Nanobody design against a Calditrichota heavy-metal-associated domain-containing protein

The target is a heavy-metal-associated domain-containing protein from Calditrichota.

Target sequence, possibly a single domain: MADIQEVTLKVKGMMCGGCENTVQNAVMEVEGVQSVKASHADGTATVVYDAEQTDPMFITMAINGTHYEVVEE

Starting nanobody, numbered sequentially along the chain: EVQLLESGGGEVQPGGSLRLSCAASGFTFSDYTMSWYRQAPGKQREWVSVIKENGLTRYAESVKGRFTISRDNAKNTLYLQMSSLRAEDTAVYYCARYSSPTDPDAIDSWGQGTLVTVKP

Predicted structure:
């Protein structure tokens, strides 16, 4: 049974819409992610995911594999 | 005090199998994300696999399909089943505990390591 959750991650280094696409594409490759919206204006990525398949740590690993990085507040 | 003690390393022929164990003590094992790392001679320590407290797993692409991480919370033990071993898998293997369930860089405890040698 799916367990749909939402998380907003702080992401540094996004400067433009192309940067948002890079982050969004990396996150969408994570099994269990249903949607993502990255915003360079807010410095965030908001991710809807199935917690039975993935979690914020795995999503963070995917973002950190790009030129951008999740930061802890 | 947190202690992580790896065992099960040894010499093996290419294509062989080994199972590594990491005995954990000094903390509530079932609450923590755990992982395996390895360090080959002359290389940086690299991530191998992770297992979440809820049982979700991920693997480095270089070991996917060959290695299986598991945990036995009743025995406070983390495992790595290695099969189809290659010379490139030769390394010291380390057990690691994460201090945060969300930060993949937040490792606060390491074991001393167990050596795996795959003979050419």
């Amino acid at each position: 049974m799916a367990d749909i959750q939402e998380v907003t991650l702080k992401v540094k280094g996004m400067m433009c819409g192309g940067c948002e696409n890079t982050v969004q594409n990396a996150v969408m490759e994570v099994e269990g992610v249903q949607s993502v919206k990255a915003s360079h204006a807010d410095g965030t990525a908001t991710v809807v995911y199935d917690a039975e398949q993935t979690d914020p740590m795995f999503i963070t690993m995917a973002i950190n594999g790009t030129h951008y990085e999740v930061v802890e507040e | 005090e947190v202690q992580l003690l790896e065992s099960g390393g040894g010499e093996v022929q290419p294509g062989g199998s080994l199972r590594l164990s990491c005995a954990a003590s000094g903390f509530t094992f079932s609450d923590y994300t755990m992982s395996w790392y390895r360090q080959a001679p002359g290389k940086q320590r690299e991530w191998v696999s992770v297992i979440k407290e809820n049982g979700l797993t991920r693997y480095a692409e270089s070991v996917k399909g060959r290695f299986t991480i598991s945990r036995d919370n009743a025995k406070n033990t983390l495992y790595l089943q290695m099969s189809s071993l290659r010379a490139e898998d030769t390394a010291v293997y380390y057990c690691a505990r994460y201090s945060s369930p969300t930060d993949p860089d937040a490792i606060d405890s390491w074991g001393q390591g167990t050596l795996v040698t795959v003979k050419p």

All structures and binding effects described here are computed, not measured.

Round 1 is L56R, and following this swap, predicted binding is reduced. In the starting design, L56 of CDR2 rests against the target's Q53, T54 and F58. The arginine variant has no reliable pose, but a long, charged side chain is plausibly a poorer partner than leucine for the F58 ring. The starting design remains the baseline.

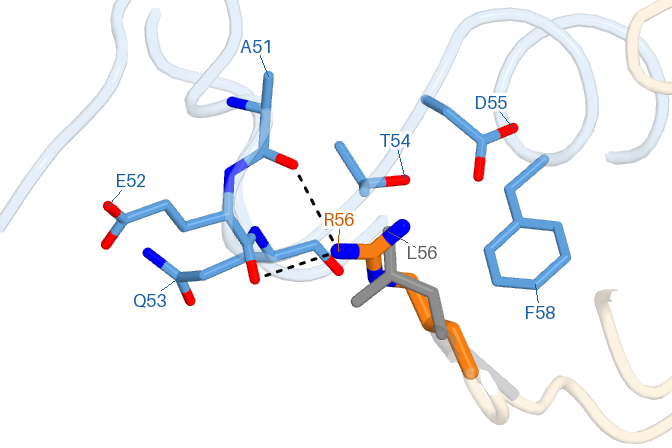
L56R, with the old side chain in gray, the new one in orange and target residues, including Q53, T54 and F58, in blue. In every panel, a dashed line is a polar contact in that particular model; the text counts only contacts that most of the models share.

Round 2 is Y98W, which, if tested, is expected to come out far behind the baseline. Y98 in CDR3 lies against the target's helical M57. With tryptophan the binder cannot be placed with confidence, perhaps because the double ring needs more room than the site offers. The swap is dropped.

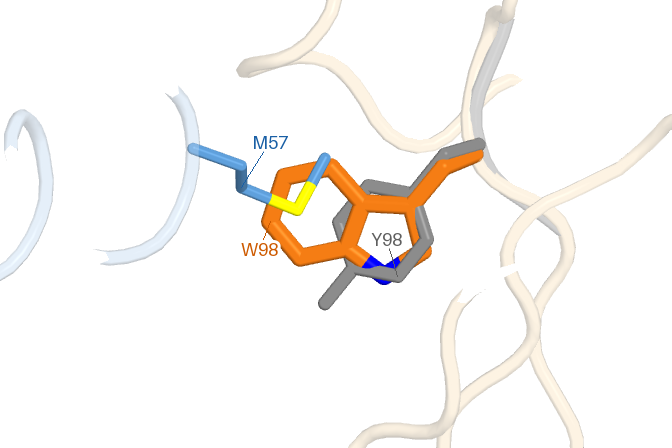
Y98W beside target M57, with the variant laid onto the earlier design's pose.

Round 3 assesses R58K+D103M, and the binder is predicted to outperform the baseline. In CDR2, R58 touches the target's F58, while K58 reaches M61 as well. In CDR3, D103 holds a negative charge near the target's E72, whereas the neutral M103 lies along V70, V71 and E72. The binder's T102 also gains a contact with target P56 and a backbone hydrogen bond to target T60. Less repulsion and broader packing could both help, though neither swap can be credited alone. Both enter the baseline.

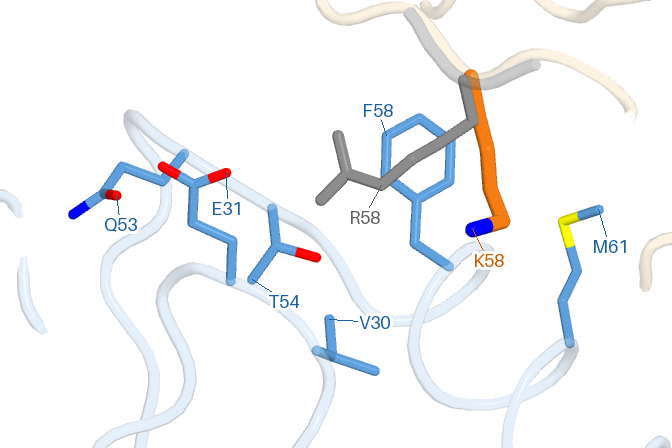
R58K, with target residues including F58 and M61.

Round 4 is T102I, and the prediction is that it strengthens binding. This CDR3 position keeps its backbone hydrogen bond to the target's T60, while its packing shifts from the target's helical P56 to L9 on a strand. Isoleucine retains threonine's branched shape but is larger and lacks the hydroxyl, which probably suits a leucine neighbor. I102 is carried forward.

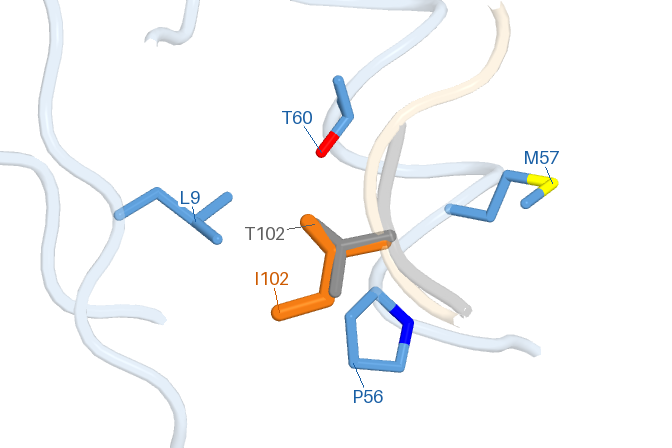
T102I among target L9, P56, M57 and T60.

Round 5 is I102P, and in this variant the modelled bond with the target is much weaker than in the baseline. I102 supplies packing against target L9 and the backbone hydrogen bond to target T60. Proline has no amide hydrogen and restricts the backbone, so it could disrupt both, although there is no dependable pose to confirm this. I102 stays.

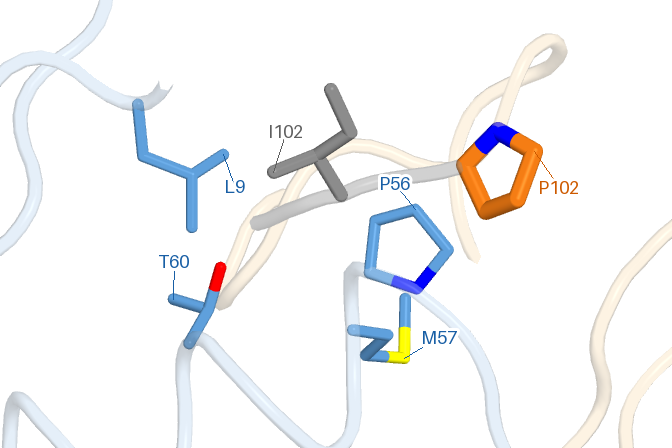
I102P overlaid on the earlier design's pose, near target L9 and T60.

Round 6 is K52N, after which predicted binding is sharply reduced. K52 in CDR2 lies against the target's D55 and F58 and forms a salt bridge with D55. Asparagine makes only a hydrogen bond to D55, and a new contact between binder I102 and target P56 does not compensate. The site seems to need lysine's charge, its reach or both, so K52 is kept.

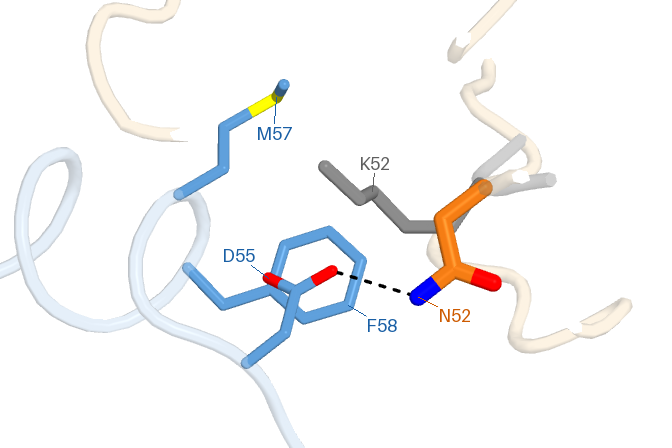
K52N beside target D55, M57 and F58.

Round 7 is L56F, which in a test is expected to fall well behind the baseline. Leucine touches the target's Q53, T54 and F58. Phenylalanine keeps the latter two and trades Q53 for A51 and E52, while the binder's I102 loses target L9. The bulkier ring may shift the binder at the expense of CDR3, and it is not adopted.

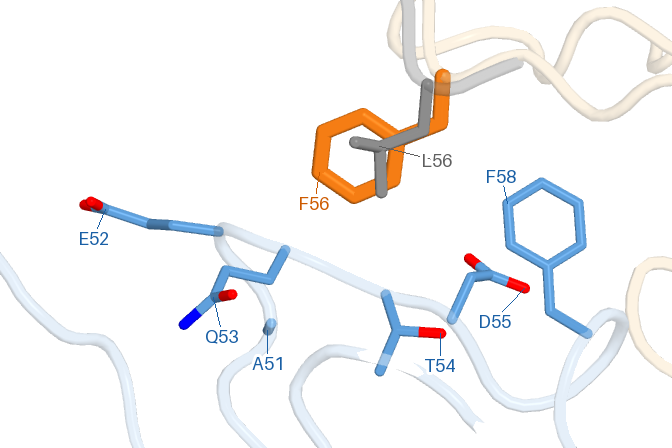
L56F alongside target residues A51 through D55 and F58.

Round 8 assesses N54L+L56F, and the binder is predicted to underperform the baseline by a wide margin. In the baseline's CDR2, N54 only grazes target A51, while L56 sits against target Q53, T54 and F58. The variant yields no trustworthy pose. L56F is already costly alone, so the effect of N54L is unclear, beyond its failure to rescue the pair. Neither is kept.

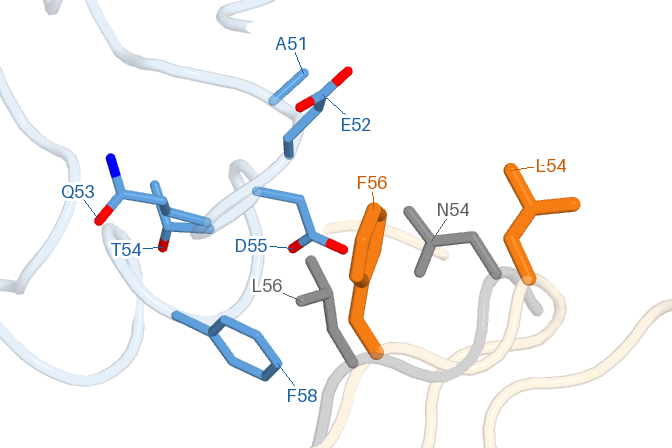
N54L+L56F, with target residues including A51, Q53, T54 and F58.

Round 9 is Y98N, and the expectation is that it greatly strengthens binding. Tyrosine leans on the target's M57, whereas asparagine hardly reaches it, so the contacts do not explain the gain. Taken with Y98W, the result suggests that a smaller side chain here lets CDR3 settle more comfortably. N98 joins the baseline.

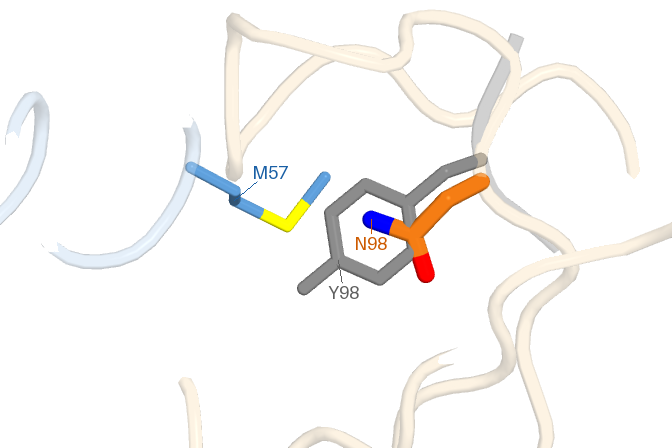
Y98N next to target M57.

Round 10 is P104F, a variant whose computed hold on the target is weaker than the baseline's. P104 in CDR3 fits against the target's helical M57, T60 and M61, and phenylalanine loses T60. Nearby, binder I102 picks up target E72, and binder M103 gains target T60 but loses V71. The compact, rigid proline probably holds the loop in a better shape, and it stays.

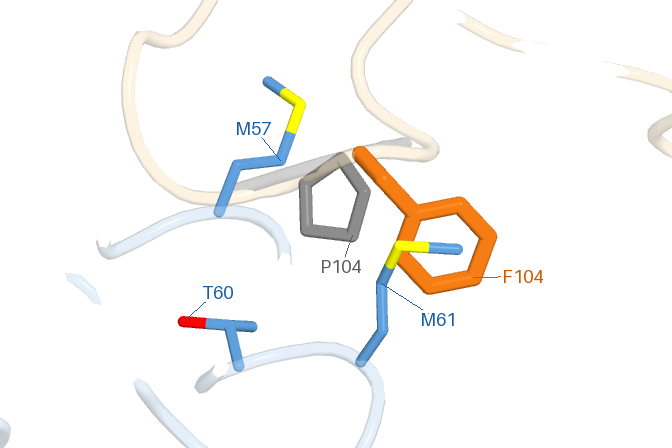
P104F against target M57, T60 and M61.

Round 11 is P101M+I102K, and following these swaps, predicted binding is greatly reduced. Binder P101 skims the target's D55 and M57, and methionine likewise only skims P56 and M57. K102 retains the contact with target L9 and the backbone hydrogen bond to T60, so the contacts say little about the loss. A charge beside leucine or a loop loosened by losing proline could be responsible. The baseline is unchanged.

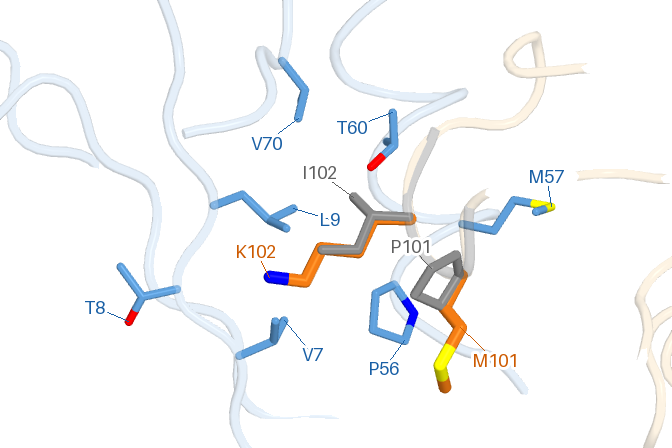
P101M+I102K, with target residues including L9, P56, M57 and T60.

Round 12 is T57I+I102K, which, if tested, is predicted to trail the baseline by a long way. Binder position 57 in CDR2 just brushes target F58 with either side chain, and K102 again preserves the contacts with target L9 and T60. Two large losses sharing I102K cast suspicion on the lysine, but no variant isolates it. Both swaps are dropped.

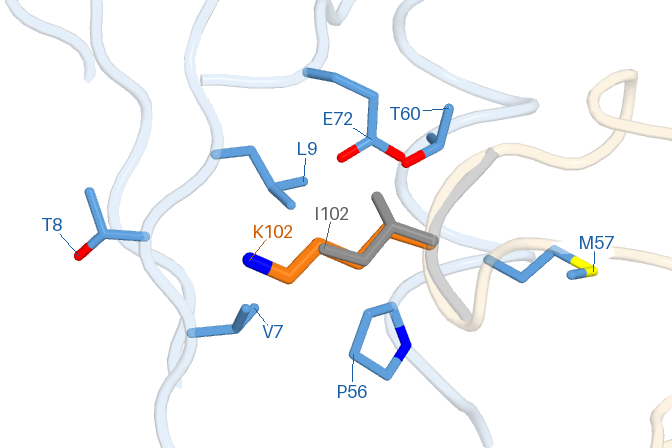
I102K, with target residues including L9, T60 and E72.

Round 13 assesses K52W, and the modelled binder performs far below the baseline. Lysine contacts the target's D55 and F58, while the tryptophan variant cannot be positioned reliably. Like asparagine, tryptophan cannot form the salt bridge to D55, which supports the inference that a positive charge matters here. K52 remains.

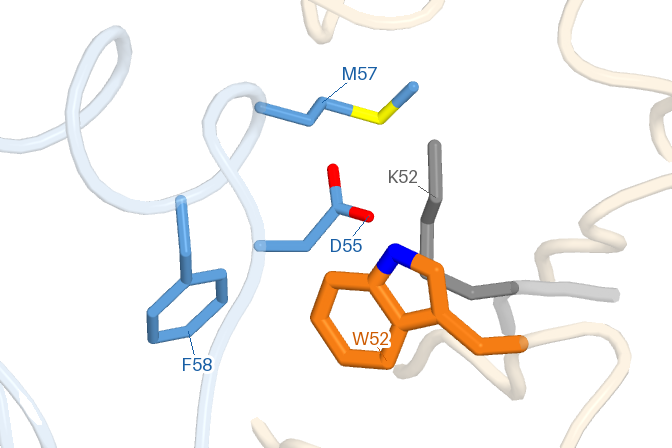
K52W near target D55, M57 and F58.

Round 14 is M103Y, and the prediction is that it weakens binding. Tyrosine covers the target's V70, V71 and E72 as methionine does, and adds hydrogen bonds to the backbone of V71 and E72. However, the binder's S100 loses its hydrogen bond to target E72. Flexible methionine may fit this loop with less disturbance to its neighbors, and it is retained.

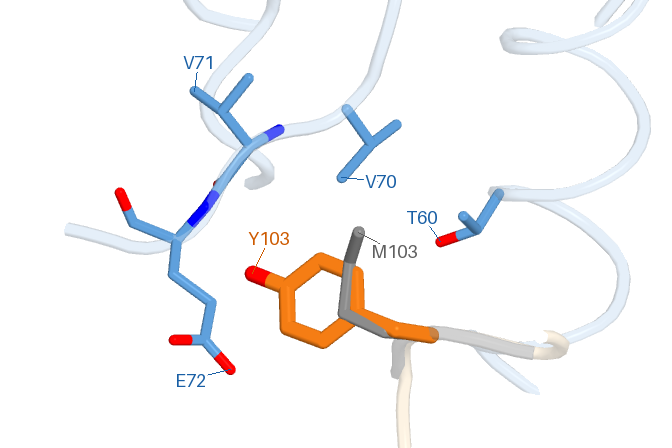
M103Y beside target T60, V70, V71 and E72.

Round 15 is T33M+S100I, and in this variant predicted binding is far weaker than in the baseline. T33 in CDR1 touches target M57, and S100 in CDR3 hydrogen-bonds to target E72. No convincing pose emerges for the variant. Methionine may crowd M57, and isoleucine lacks serine's hydroxyl, but their effects cannot be separated. Neither is carried forward.

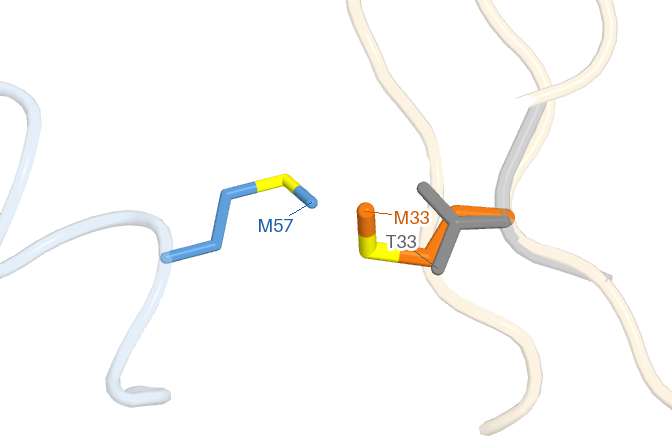
T33M near target M57, with the variant superimposed on the earlier design's pose.

Round 16 is T57Q, after which predicted binding is essentially unaltered. Threonine and glutamine both make only glancing contact with the target's F58, which suggests that neither contributes much to the interface. The baseline keeps T57.

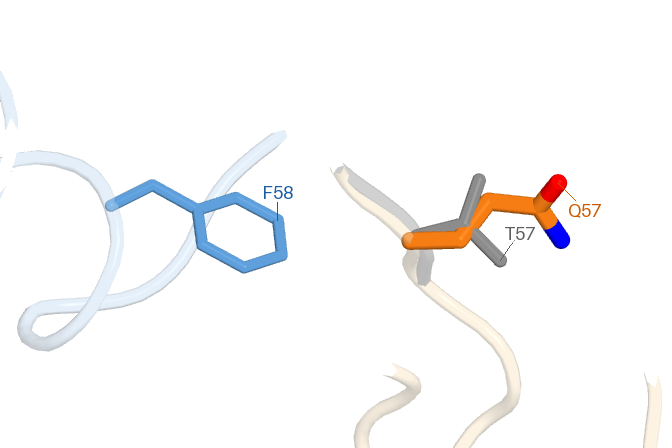
T57Q next to target F58.

Round 17 is K58Y, which is expected to come out behind the baseline if tested. Tyrosine meets the target's F58 and M61 just as lysine does, while binder V50 gains contact with target M61 and binder N98 with target M57. The added packing leaves the decline unexplained. K58 stays.

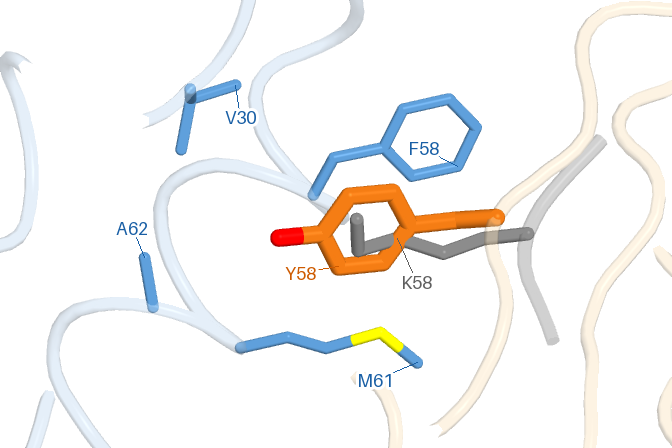
K58Y among target V30, F58, M61 and A62.

The best design is the baseline set in round 9, carrying R58K+Y98N+T102I+D103M. It is predicted to bind far better than the starting design, and its interface is modelled with confidence.

Final sequence: EVQLLESGGGEVQPGGSLRLSCAASGFTFSDYTMSWYRQAPGKQREWVSVIKENGLTKYAESVKGRFTISRDNAKNTLYLQMSSLRAEDTAVYYCARNSSPIMPDAIDSWGQGTLVTVKP

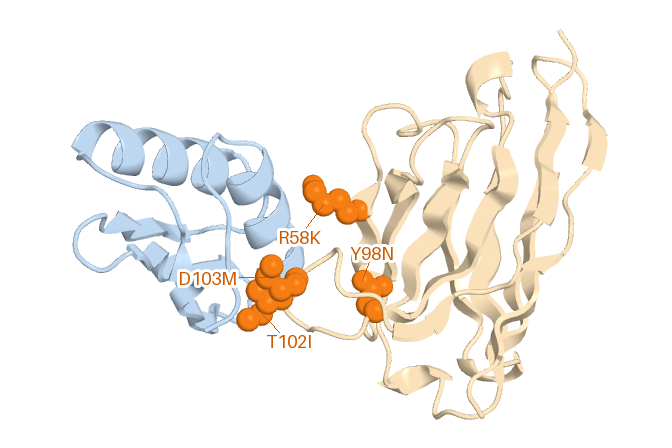
The whole final complex, with the target in pale blue, the binder in pale orange and side chains that differ from the start as orange spheres.

The predictions favor a binder that covers the target's helical M57, F58 and M61, here using T33, framework W47, L56, K58 and P104, and that pairs K52 with the target's D55. In CDR3 they favor a branched hydrophobic residue at 102 against target L9, with its backbone free to bond to target T60. The preferred loop also has a neutral, flexible side chain at 103 along target V70 to E72, a hydrogen-bonding serine at 100, and asparagine rather than an aromatic ring at 98.

The predictions argue against removing the binder's lysine at 52, placing arginine at 56 or proline at 102, and, less certainly, having lysine at 102 or an acid at 103. Aromatic swaps at binder positions 52, 56, 58, 98, 103 and 104 all lower predicted binding, even where they add contacts, so this surface appears to reward close fit and matched charge over bulk.